Engineer: This site on the FAS1 domain of bovine transforming growth factor-beta-induced protein ig-h3 mixes exposed tyrosines with charged side chains, so a binder must cover rings while replacing the water around polar groups. Our binder is an antibody Fv.

The target is: SAKTLFELAADSDVSTAIDLFRQAGLSSHLSGNERLTLLAPMNSVFKDGTPPINARTKNLLLNHMIKDQLASKYLYHGQTLDTLGGRKLRVFVYRNSLCIENSCIAAHDKRGRYGTLFTMDRML

The starting design is: VH: QVQLQESGPGLVKPSQTLSLTCSFSGFSLSTNQNIFGWIRQPSGKGLEWLAHINPDDRKYYNPSLKSRLTISKDTSKNQVSLKITSVTAADTAVYFCARGGASGIFFESWGQGTLVTVSS VL: DIQMTQSTSSLSASVGDRVTITCRASQSIGDDLNWYQQKPGKAVKLLIYWASNLQSGVPSRFSGSGSGTDYTLTISSLQQEDFATYFCQQEYDRSLTFGQGTKLEIK

Folding the sequences together gives this model.
């Protein structure tokens, strides 16, 4: 009944990011049963091209995957988030925006089966 | 593995303050980013949420009981506490503490509960 | 306050039956609806979160559906260990409320 992260992404202007995850061999995380949040850069982030697929890019993409299903109403300033890539990301709450590191959330709380999708205004 | 254990007085006289403590094993409050709450259940009745405390120390209380409730966190003792002032027989219940998910209030882990009886 | 109503307080069924337990909210709460199982002498157990997500370690015979105001918990093939009371709970606002509970009795 509920959509996978792949299915949520279909309506979210993040097709370039999804293609990167596929090319990097990370598709299983987008349809699996683990509780995850995908921080997917919007297509406009890649207007000047995409990074090459290598070990560095794969780890960068894993750092866009949070080890929990987030709800924006519970995020707080200074909170740290654990990624699949091993980095910890920090939440910044501003008057008119909610950002994870330097990347601000464009759309949040797209809830699916075991997954939540947030679209982002830049790569992390 | 995460375990929660409630501790309370068992018997409290009317008008006194009821103090409850929730102790944790399997994680540390100093590094934890979960929500913690208190829920009670009078005998043969349903569940009633009392209070919860967020990782950023914001506190929320059941409006019907708000003036009598105090929730607090003590990271050095790895405990969450609830106080209920001016108790009456209506406060007789099993009291549960519970831990919400890292990003939400859906309570993933509950203690076994502790019975508190208010009787003269 | 958002009131949560479980119109059936008690339900009897046989092992192997498909069982549906319902919950209604007094206003739209989207997907902010959770289901819990309570057995005497045991800790309360989260079954379903955000209306339809199965909690880790919960058997796949449990499922949840619904959005808006009307929600269901379904047990596709009832087992002996499913004898319990089931509660829904909203987390749409900060004043959390539970339904009154539905006691499932196995014949």
């Amino acid at each position: 009944s509920a959509k996978t992260l792949f299915e949520l992404a279909a309506d979210s202007d993040v097709s370039t990011a999804i293609d990167l995850f596929r090319q990097a061999g990370l598709s299983s995380h987008l349809s699996g049963n683990e509780r995850l949040t995908l921080l997917a850069p919007m297509n406009s982030v890649f207007k000047d091209g995409t990074p090459p697929i290598n070990a560095r890019t794969k780890n960068l993409l894993l750092n866009h995957m949070i080890k929990d299903q987030l709800a924006s109403k519970y995020l707080y300033h200074g909170q740290t988030l654990d990624t699949l890539g091993g980095r910890k990301l920090r939440v910044f709450v501003y008057r008119n925006s909610l950002c994870i590191e330097n990347s601000c959330i464009a759309a949040h709380d797209k809830r699916g089966r075991y997954g939540t999708l947030f679209t982002m205004d830049r790569m992390l | 593995q995460v375990q929660l254990q409630e501790s309370g007085p068992g018997l409290v006289k009317p008008s006194q303050t009821l103090s409850l403590t929730c102790s944790f094993s399997g994680f540390s409050l100093s590094t934890n980013q979960n929500i913690f709450g208190w829920i009670r259940q009078p005998s043969g009745k349903g569940l009633e949420w009392l209070a919860h405390i967020n990782p950023d120390d914001r506190k929320y209380y059941n409006p019907s009981l708000k003036s009598r409730l105090t929730i607090s966190k003590d990271t050095s003792k790895n405990q969450v506490s609830l106080k209920i002032t001016s108790v009456t027989a209506a406060d007789t219940a099993v009291y549960f503490c519970a831990r919400g998910g890292a990003s939400g209030i859906f309570f993933e882990s509950w203690g076994q509960g502790t019975l508190v009886t208010v009787s003269s | 306050d958002i009131q949560m109503t479980q119109s059936t307080s008690s339900l009897s069924a046989s092992v192997g039956d498909r069982v549906t337990i319902t919950c209604r909210a007094s206003q739209s709460i989207g997907d902010d609806l959770n289901w819990y199982q309570q057995k005497p002498g045991k800790a309360v157990k989260l079954l379903i979160y955000w209306a339809s997500n199965l909690q880790s370690g919960v058997p796949s015979r449990f499922s949840g559906s619904g959005s808006g105001t009307d929600y269901t918990l379904t047990i596709s093939s009832l087992q002996q260990e499913d004898f319990a009371t089931y509660f829904c709970q909203q987390e749409y606002d900060r004043s959390l409320t539970f339904g009154q509970g539905t006691k499932l009795e196995i014949k």

Analyst: None of these binders has been made or assayed; structures and outcomes alike are computed. H: and L: mark the heavy and light chains, unprefixed residues are the target's, and numbering is sequential along each chain.

Engineer: The first candidate has H:D56N and H:I105L. H:Asp56 rests against Tyr76, and H:Ile105, in CDR-H3, against Tyr74. In which direction do they push binding?

Analyst: Slightly upward, by prediction, making this the incumbent. Both contacts persist, and H:Ser103 moves its hydrogen bond from the Gln69 backbone to that of Ala71. Leucine may fit the ring better, but neither mutation is isolated.

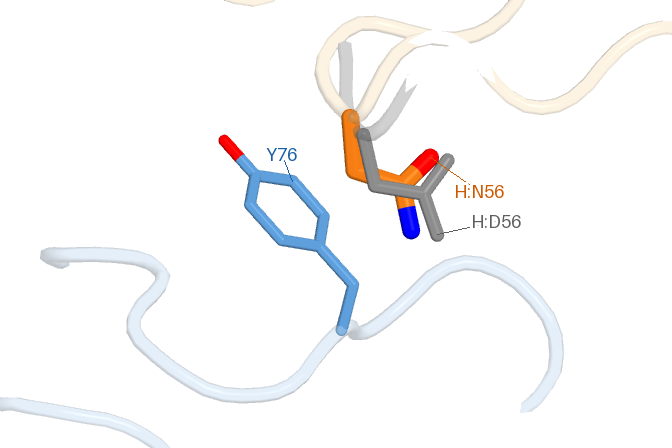
H:D56N beside Tyr76, with the old side chain gray, the new one orange and the target blue. Dashes in these pictures mark polar contacts in a single prediction; the text follows the consensus of the predictions, so the two can differ.

Engineer: H:Glu108 forms a salt bridge with Arg35, as L:Asp32 does with Lys73 and Arg111. Do H:E108K and L:D32W improve recognition?

Analyst: No, predicted recognition worsens. Tryptophan lies against Ala71, Lys73 and Arg111, while lysine puts a positive charge near Arg35. Lost charge pairing and added repulsion are plausible causes.

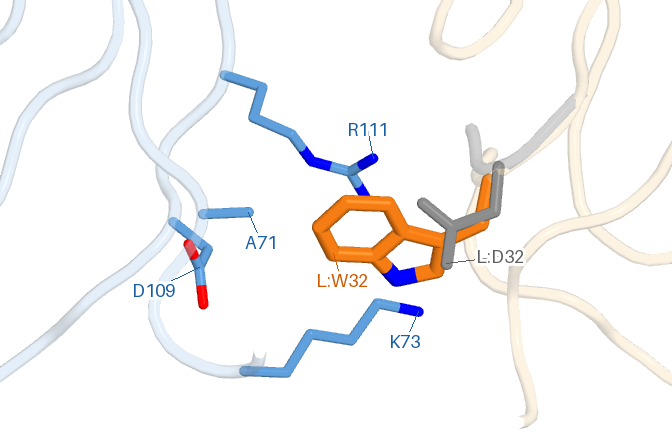
L:D32W with Ala71, Lys73 and Arg111.

Engineer: Take H:N54F, H:S103A and L:D93S. Of the old residues, only H:Ser103 has steady contacts, with Leu70 and the Ala71 backbone. Gain or loss?

Analyst: Seemingly a wash in the model, so the incumbent stays. Alanine keeps Leu70 without the hydrogen bond, phenylalanine reaches Tyr74, and L:Ser93 is unengaged. New packing may offset the lost bond.

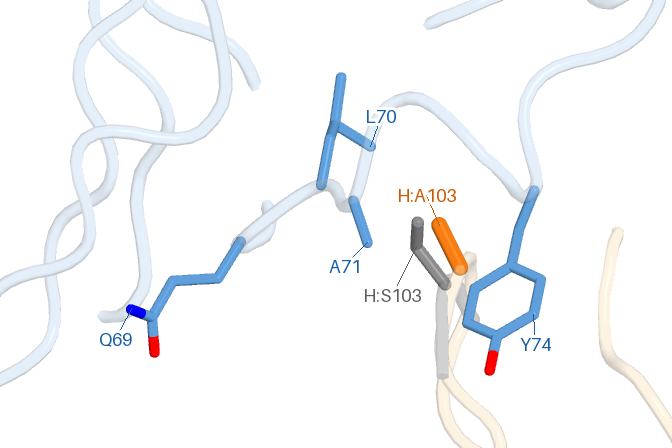
H:S103A with Gln69, Leu70, Ala71 and Tyr74.

Engineer: H:Ile35, in CDR-H1, leans on Tyr74. Does H:I35Y tend to improve or spoil binding?

Analyst: It is predicted to do neither, and is dropped. Tyrosine meets the same ring, suggesting room for bulk but little reward.

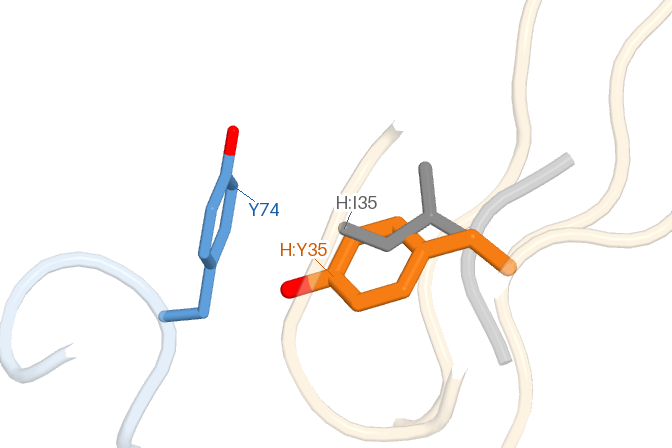
H:I35Y beside Tyr74.

Engineer: H:G100A, H:S103V and H:L105G all alter CDR-H3. The glycine has no steady partner, the serine touches Leu70 and Ala71, and the leucine covers Tyr74. Your verdict?

Analyst: Neutral; computed binding is flat and the incumbent stands. H:Ala100 stays unengaged, H:Val103 keeps Leu70, and H:Gly105 only grazes Tyr74. New contacts elsewhere, with Gln79 and Asp68, may compensate.

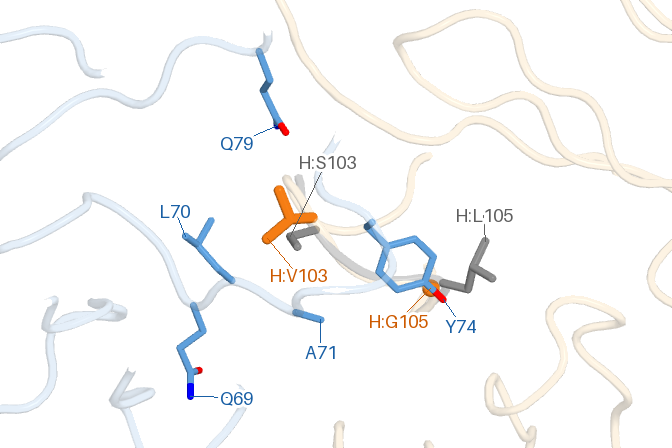
H:S103V and H:L105G with Leu70, Ala71, Tyr74 and Gln79.

Engineer: H:Gly104 skims Tyr74, and H:Glu108 pairs with Arg35. Which way do H:G104S and H:E108G move binding?

Analyst: Nowhere; the prediction stays put and neither is kept. Serine brushes Gln69 and Tyr74, and the salt bridge disappears. H:Ala102 gains packing and a backbone hydrogen bond with Asp68, perhaps balancing that loss.

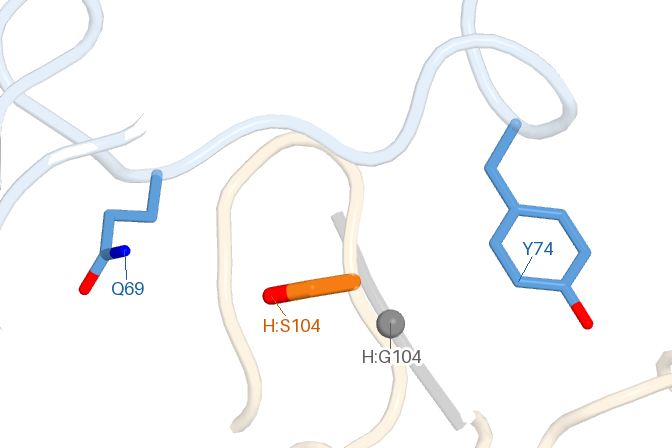
H:G104S with Gln69 and Tyr74.

Engineer: H:Gln33 hydrogen-bonds to Tyr76, H:Asn56 rests against it, and H:Phe106 scarcely reaches Arg35. Do H:Q33N, H:N56D and H:F106Y confer better recognition?

Analyst: Yes, modelled recognition improves, and this becomes the incumbent. Both Tyr76 contacts remain, H:Tyr106 grazes Arg35 and Gln69, and L:Asn53 gains hydrogen bonds to the Gly112 and Arg113 backbone. The benefit may be indirect, and this candidate singles out no mutation.

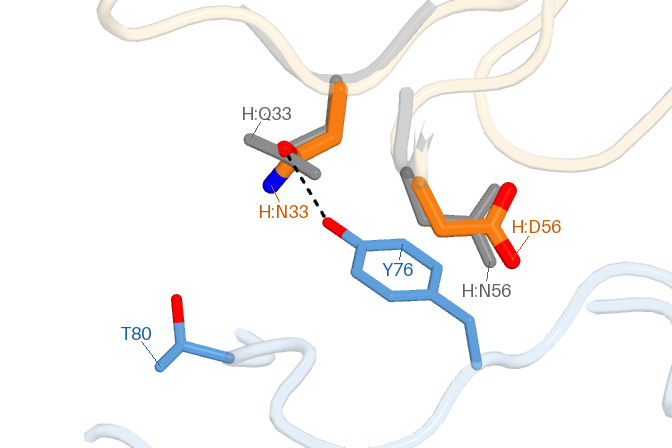
H:Q33N and H:N56D with Tyr76 and Thr80.

Engineer: L:Asn53, in CDR-L2, makes those backbone bonds and lies against Arg113. Is L:N53Y a gain or a loss?

Analyst: A predicted loss. Tyrosine touches and hydrogen-bonds to Gln69 and Gly112 but gives up Arg113, while Arg35 loses its bonds with H:Glu108 and L:Gln55. The larger ring probably shifts the surrounding polar network.

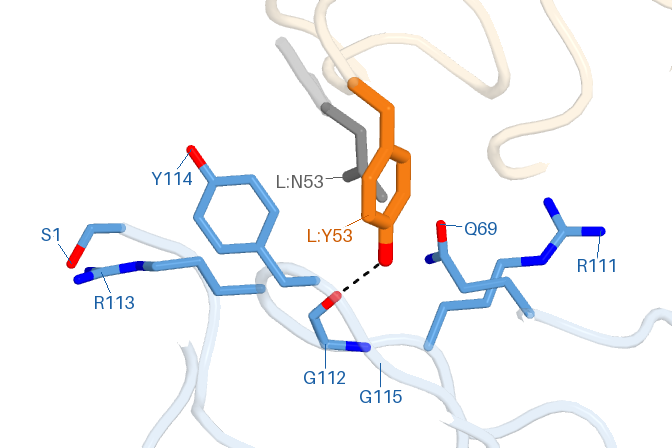
L:N53Y with Gln69, Gly112 and Arg113.

Engineer: H:Ala102 touches Asp68, L:Asp32 pairs with Lys73 and Arg111, and L:Trp50 covers Gln69, Ala71 and Arg111. Do H:A102R, L:D32Q and L:W50D improve or spoil binding?

Analyst: They are expected to spoil it badly. The complex cannot be placed reliably, so new contacts are unknown. Removing a broad aromatic surface and a neighbouring negative charge may be too costly.

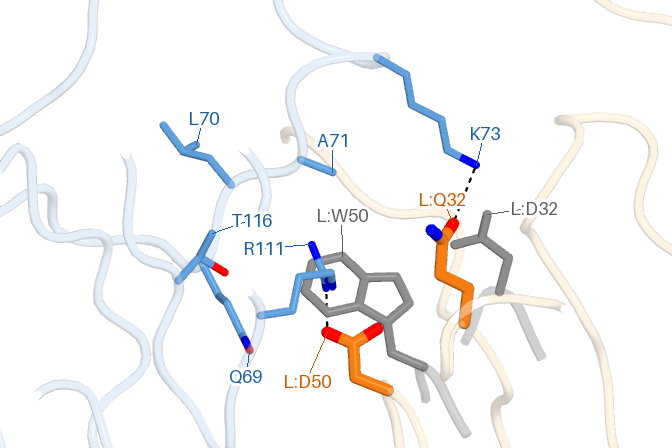
L:W50D and L:D32Q with Gln69, Ala71, Lys73 and Arg111.

Engineer: What is the verdict on H:L105G alone, where leucine sits against Tyr74?

Analyst: Unfavourable; predicted binding goes down. The glycine backbone hydrogen-bonds to Tyr74, but side-chain packing is gone, as are two contacts with Ala71. Leucine seems useful here; the earlier neutral result may reflect its different accompanying residues.

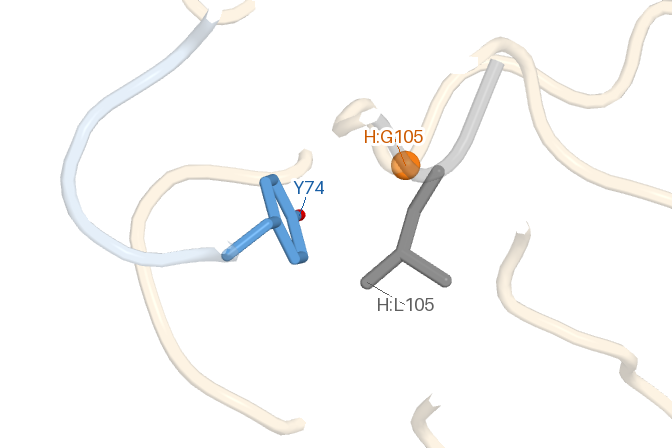
H:L105G beside Tyr74.

Engineer: H:Ile35 also touches Tyr74. Where does H:I35R push binding?

Analyst: Nowhere, by prediction, so isoleucine stays. Arginine keeps the contact and adds a hydrogen bond to the Tyr74 backbone. Its hydrocarbon stem probably substitutes for isoleucine, with the bond merely repaying the cost of shedding water.

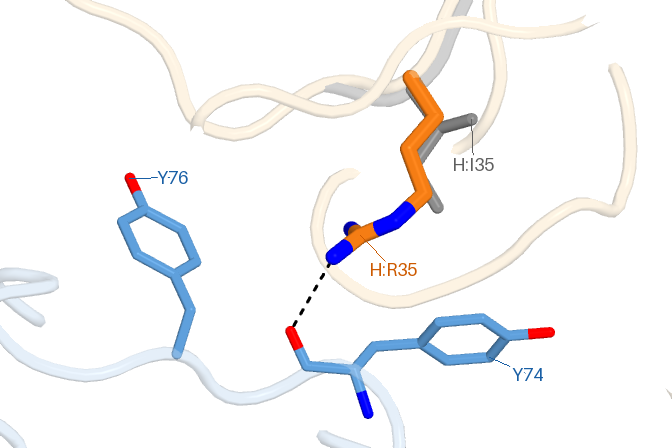
H:I35R with Tyr74 and Tyr76.

Engineer: H:Ala102 meets Asp68, H:Glu108 pairs with Arg35, and L:Asn53 bonds to Gly112 and Arg113. Do H:A102S, H:E108W and L:N53L improve recognition?

Analyst: No, computed recognition worsens sharply. Serine adds hydrogen bonds to Asp68, but tryptophan finds no steady partner, and leucine touches Gly112 and Arg113 without bonding. Losing polar contacts at both places probably outweighs the addition.

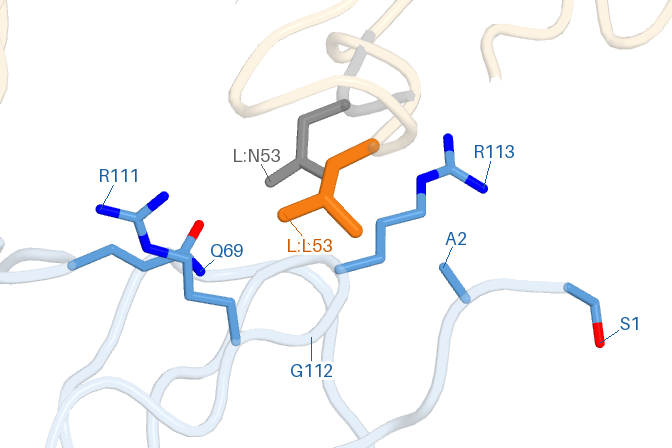
L:N53L with Arg111, Gly112 and Arg113.

Engineer: H:D56E and H:L105G replace residues lying against Tyr76 and Tyr74, respectively. Gain or loss?

Analyst: Seemingly a loss in the model. Glutamate keeps Tyr76 and the glycine backbone bonds to Tyr74, but H:Ile35 leaves that ring and the Arg35 salt bridge breaks. H:L105G alone fares similarly, so glutamate need not be to blame.

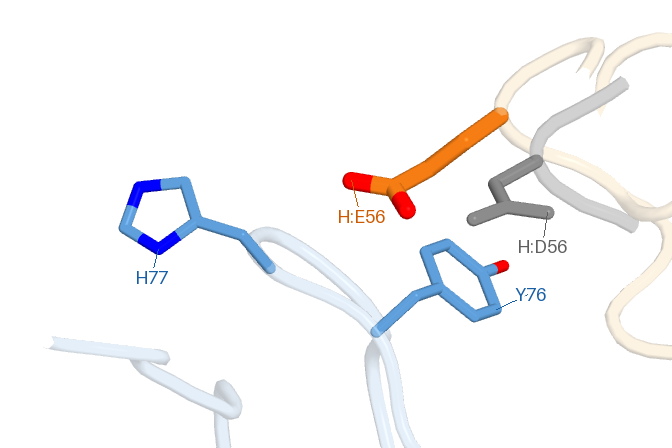
H:D56E with Tyr76 and His77.

Engineer: H:Ala102 touches Asp68, H:Gly104 skims Tyr74, and L:Arg94, in CDR-L3, bonds to the Lys73 backbone. Do H:A102Y, H:G104V and L:R94E help or spoil binding?

Analyst: They spoil predicted binding severely. Tyrosine bonds to Asp82, valine makes only glancing contacts, and glutamate has no steady partner. H:Ser103 shifts from Leu70 and Ala71 to Tyr74 and Leu75, suggesting that added bulk displaces CDR-H3.

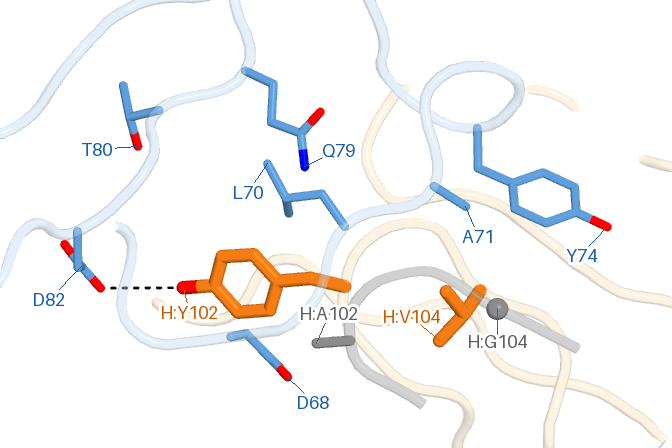
H:A102Y and H:G104V with Asp68, Ala71, Tyr74 and Asp82.

Engineer: What verdict goes to H:A102I, H:S103A and L:R94Y? The alanine contacts Asp68, the serine Leu70 and Ala71, and the arginine Lys73.

Analyst: Strongly unfavourable; expected binding falls. Isoleucine only brushes Asp68, Tyr74 and Gln79, and alanine keeps just Leu70. Tyrosine retains the backbone bond and rests on Lys73 and Tyr74, but L:Asp32 loses its Lys73 salt bridge. Crowding is possible, though its source is unresolved.

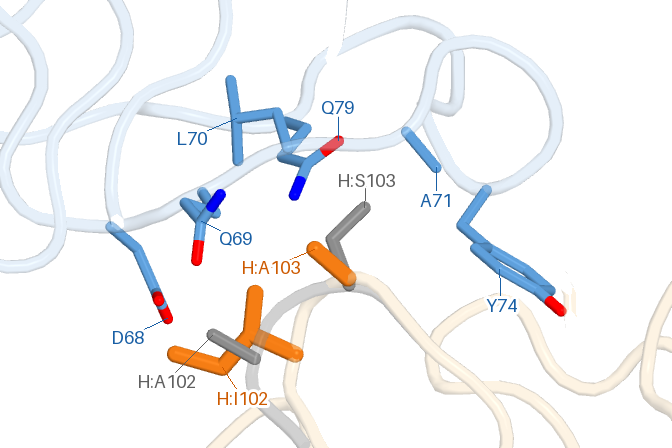
H:S103A and H:A102I with Asp68, Leu70, Ala71 and Tyr74.

Engineer: H:Asn33, in CDR-H1, hydrogen-bonds to Tyr76. In which direction does H:N33Q push binding?

Analyst: Upward in the prediction, giving a new incumbent. Glutamine bonds to Gln79 and to both the side chain and backbone of Thr80, probably helped by its extra methylene. This suggests the earlier gain alongside H:Q33N comes from H:N56D, H:F106Y or both.

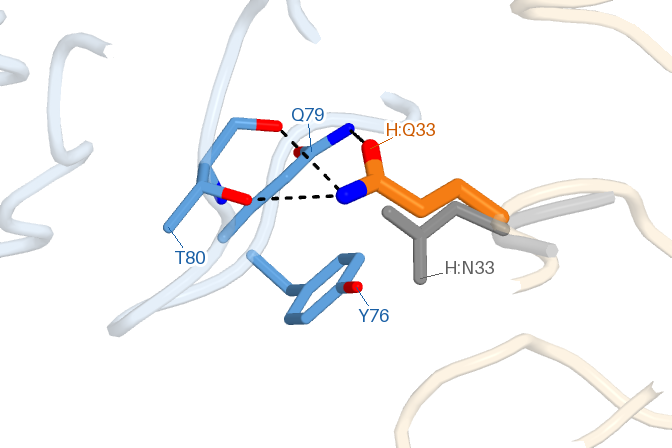
H:N33Q with Tyr76, Gln79 and Thr80.

Engineer: H:Gln33 now bonds to Gln79 and Thr80, H:Asp56 touches Tyr76, and H:Leu105 covers Tyr74. Do H:Q33N, H:D56N and H:L105G improve recognition?

Analyst: No, predicted recognition is far worse. H:Asn33 bonds to Tyr76 and the Thr80 backbone and touches Gln79, H:Asn56 keeps Tyr76, and the glycine backbone bonds to Tyr74. Shorter residues at H:33 and H:105 are each disfavoured in single comparisons, so their costs probably accumulate.

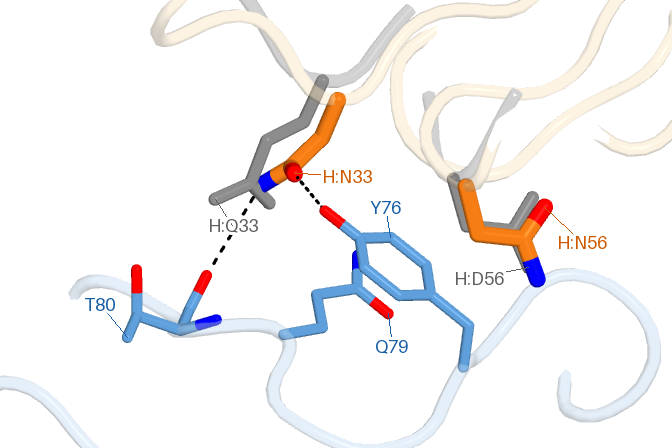
H:Q33N and H:D56N with Tyr76, Gln79 and Thr80.

Engineer: H:Asp56 meets Tyr76, H:Ser103 contacts Leu70 and Ala71, and H:Glu108 pairs with Arg35. Are H:D56N, H:S103A and H:E108G a gain or a loss?

Analyst: A large predicted loss. Asparagine keeps Tyr76, and alanine keeps Leu70 while bonding backbone to backbone with Ala71. The salt bridge goes, as does tyrosine packing by H:Ile35 and H:Pro55. Each mutation is tolerated in another combination, and the contacts do not fully explain this drop.

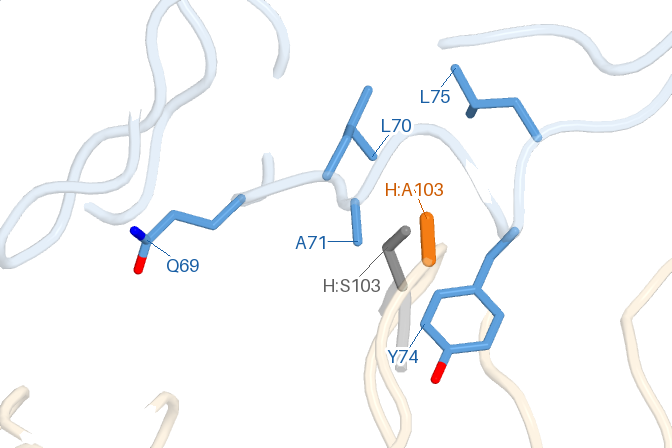
H:S103A with Leu70, Ala71, Tyr74 and Leu75.

Engineer: Which design comes out best overall?

Analyst: The incumbent established by H:N33Q. It differs from the start only by H:I105L and H:F106Y, yet is predicted to bind far better.

Its sequence is: VH: QVQLQESGPGLVKPSQTLSLTCSFSGFSLSTNQNIFGWIRQPSGKGLEWLAHINPDDRKYYNPSLKSRLTISKDTSKNQVSLKITSVTAADTAVYFCARGGASGLYFESWGQGTLVTVSS VL: DIQMTQSTSSLSASVGDRVTITCRASQSIGDDLNWYQQKPGKAVKLLIYWASNLQSGVPSRFSGSGSGTDYTLTISSLQQEDFATYFCQQEYDRSLTFGQGTKLEIK

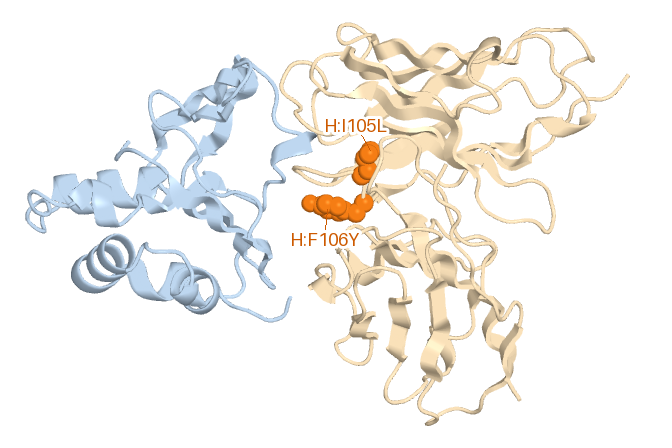
The final complex, with the target pale blue, the binder pale orange and the side chains changed by H:I105L and H:F106Y as orange spheres.

Engineer: What does this target want from a binder?

Analyst: The predictions favour covering its tyrosines: H:Leu105 on Tyr74, with H:Pro55 and H:Asp56 on Tyr76. H:35 accepts isoleucine, tyrosine or arginine. They favour polar side chains of suitable reach, glutamine at H:33 for Gln79 and Thr80, and asparagine at L:53 for the Gly112 and Arg113 backbone.

Less certainly, because the evidence comes from combined mutations, they favour acids facing the basic residues, L:Asp32 at Lys73 and Arg111 and H:Glu108 at Arg35. The same caution applies to aromatic L:Trp50 and H:Tyr106, to L:Arg94, and to small residues at H:102 and H:104.

They argue against a positive charge near Arg35, a bulky ring at L:53, glycine at H:105, and assuming that mutations tolerated in separate candidates remain harmless together.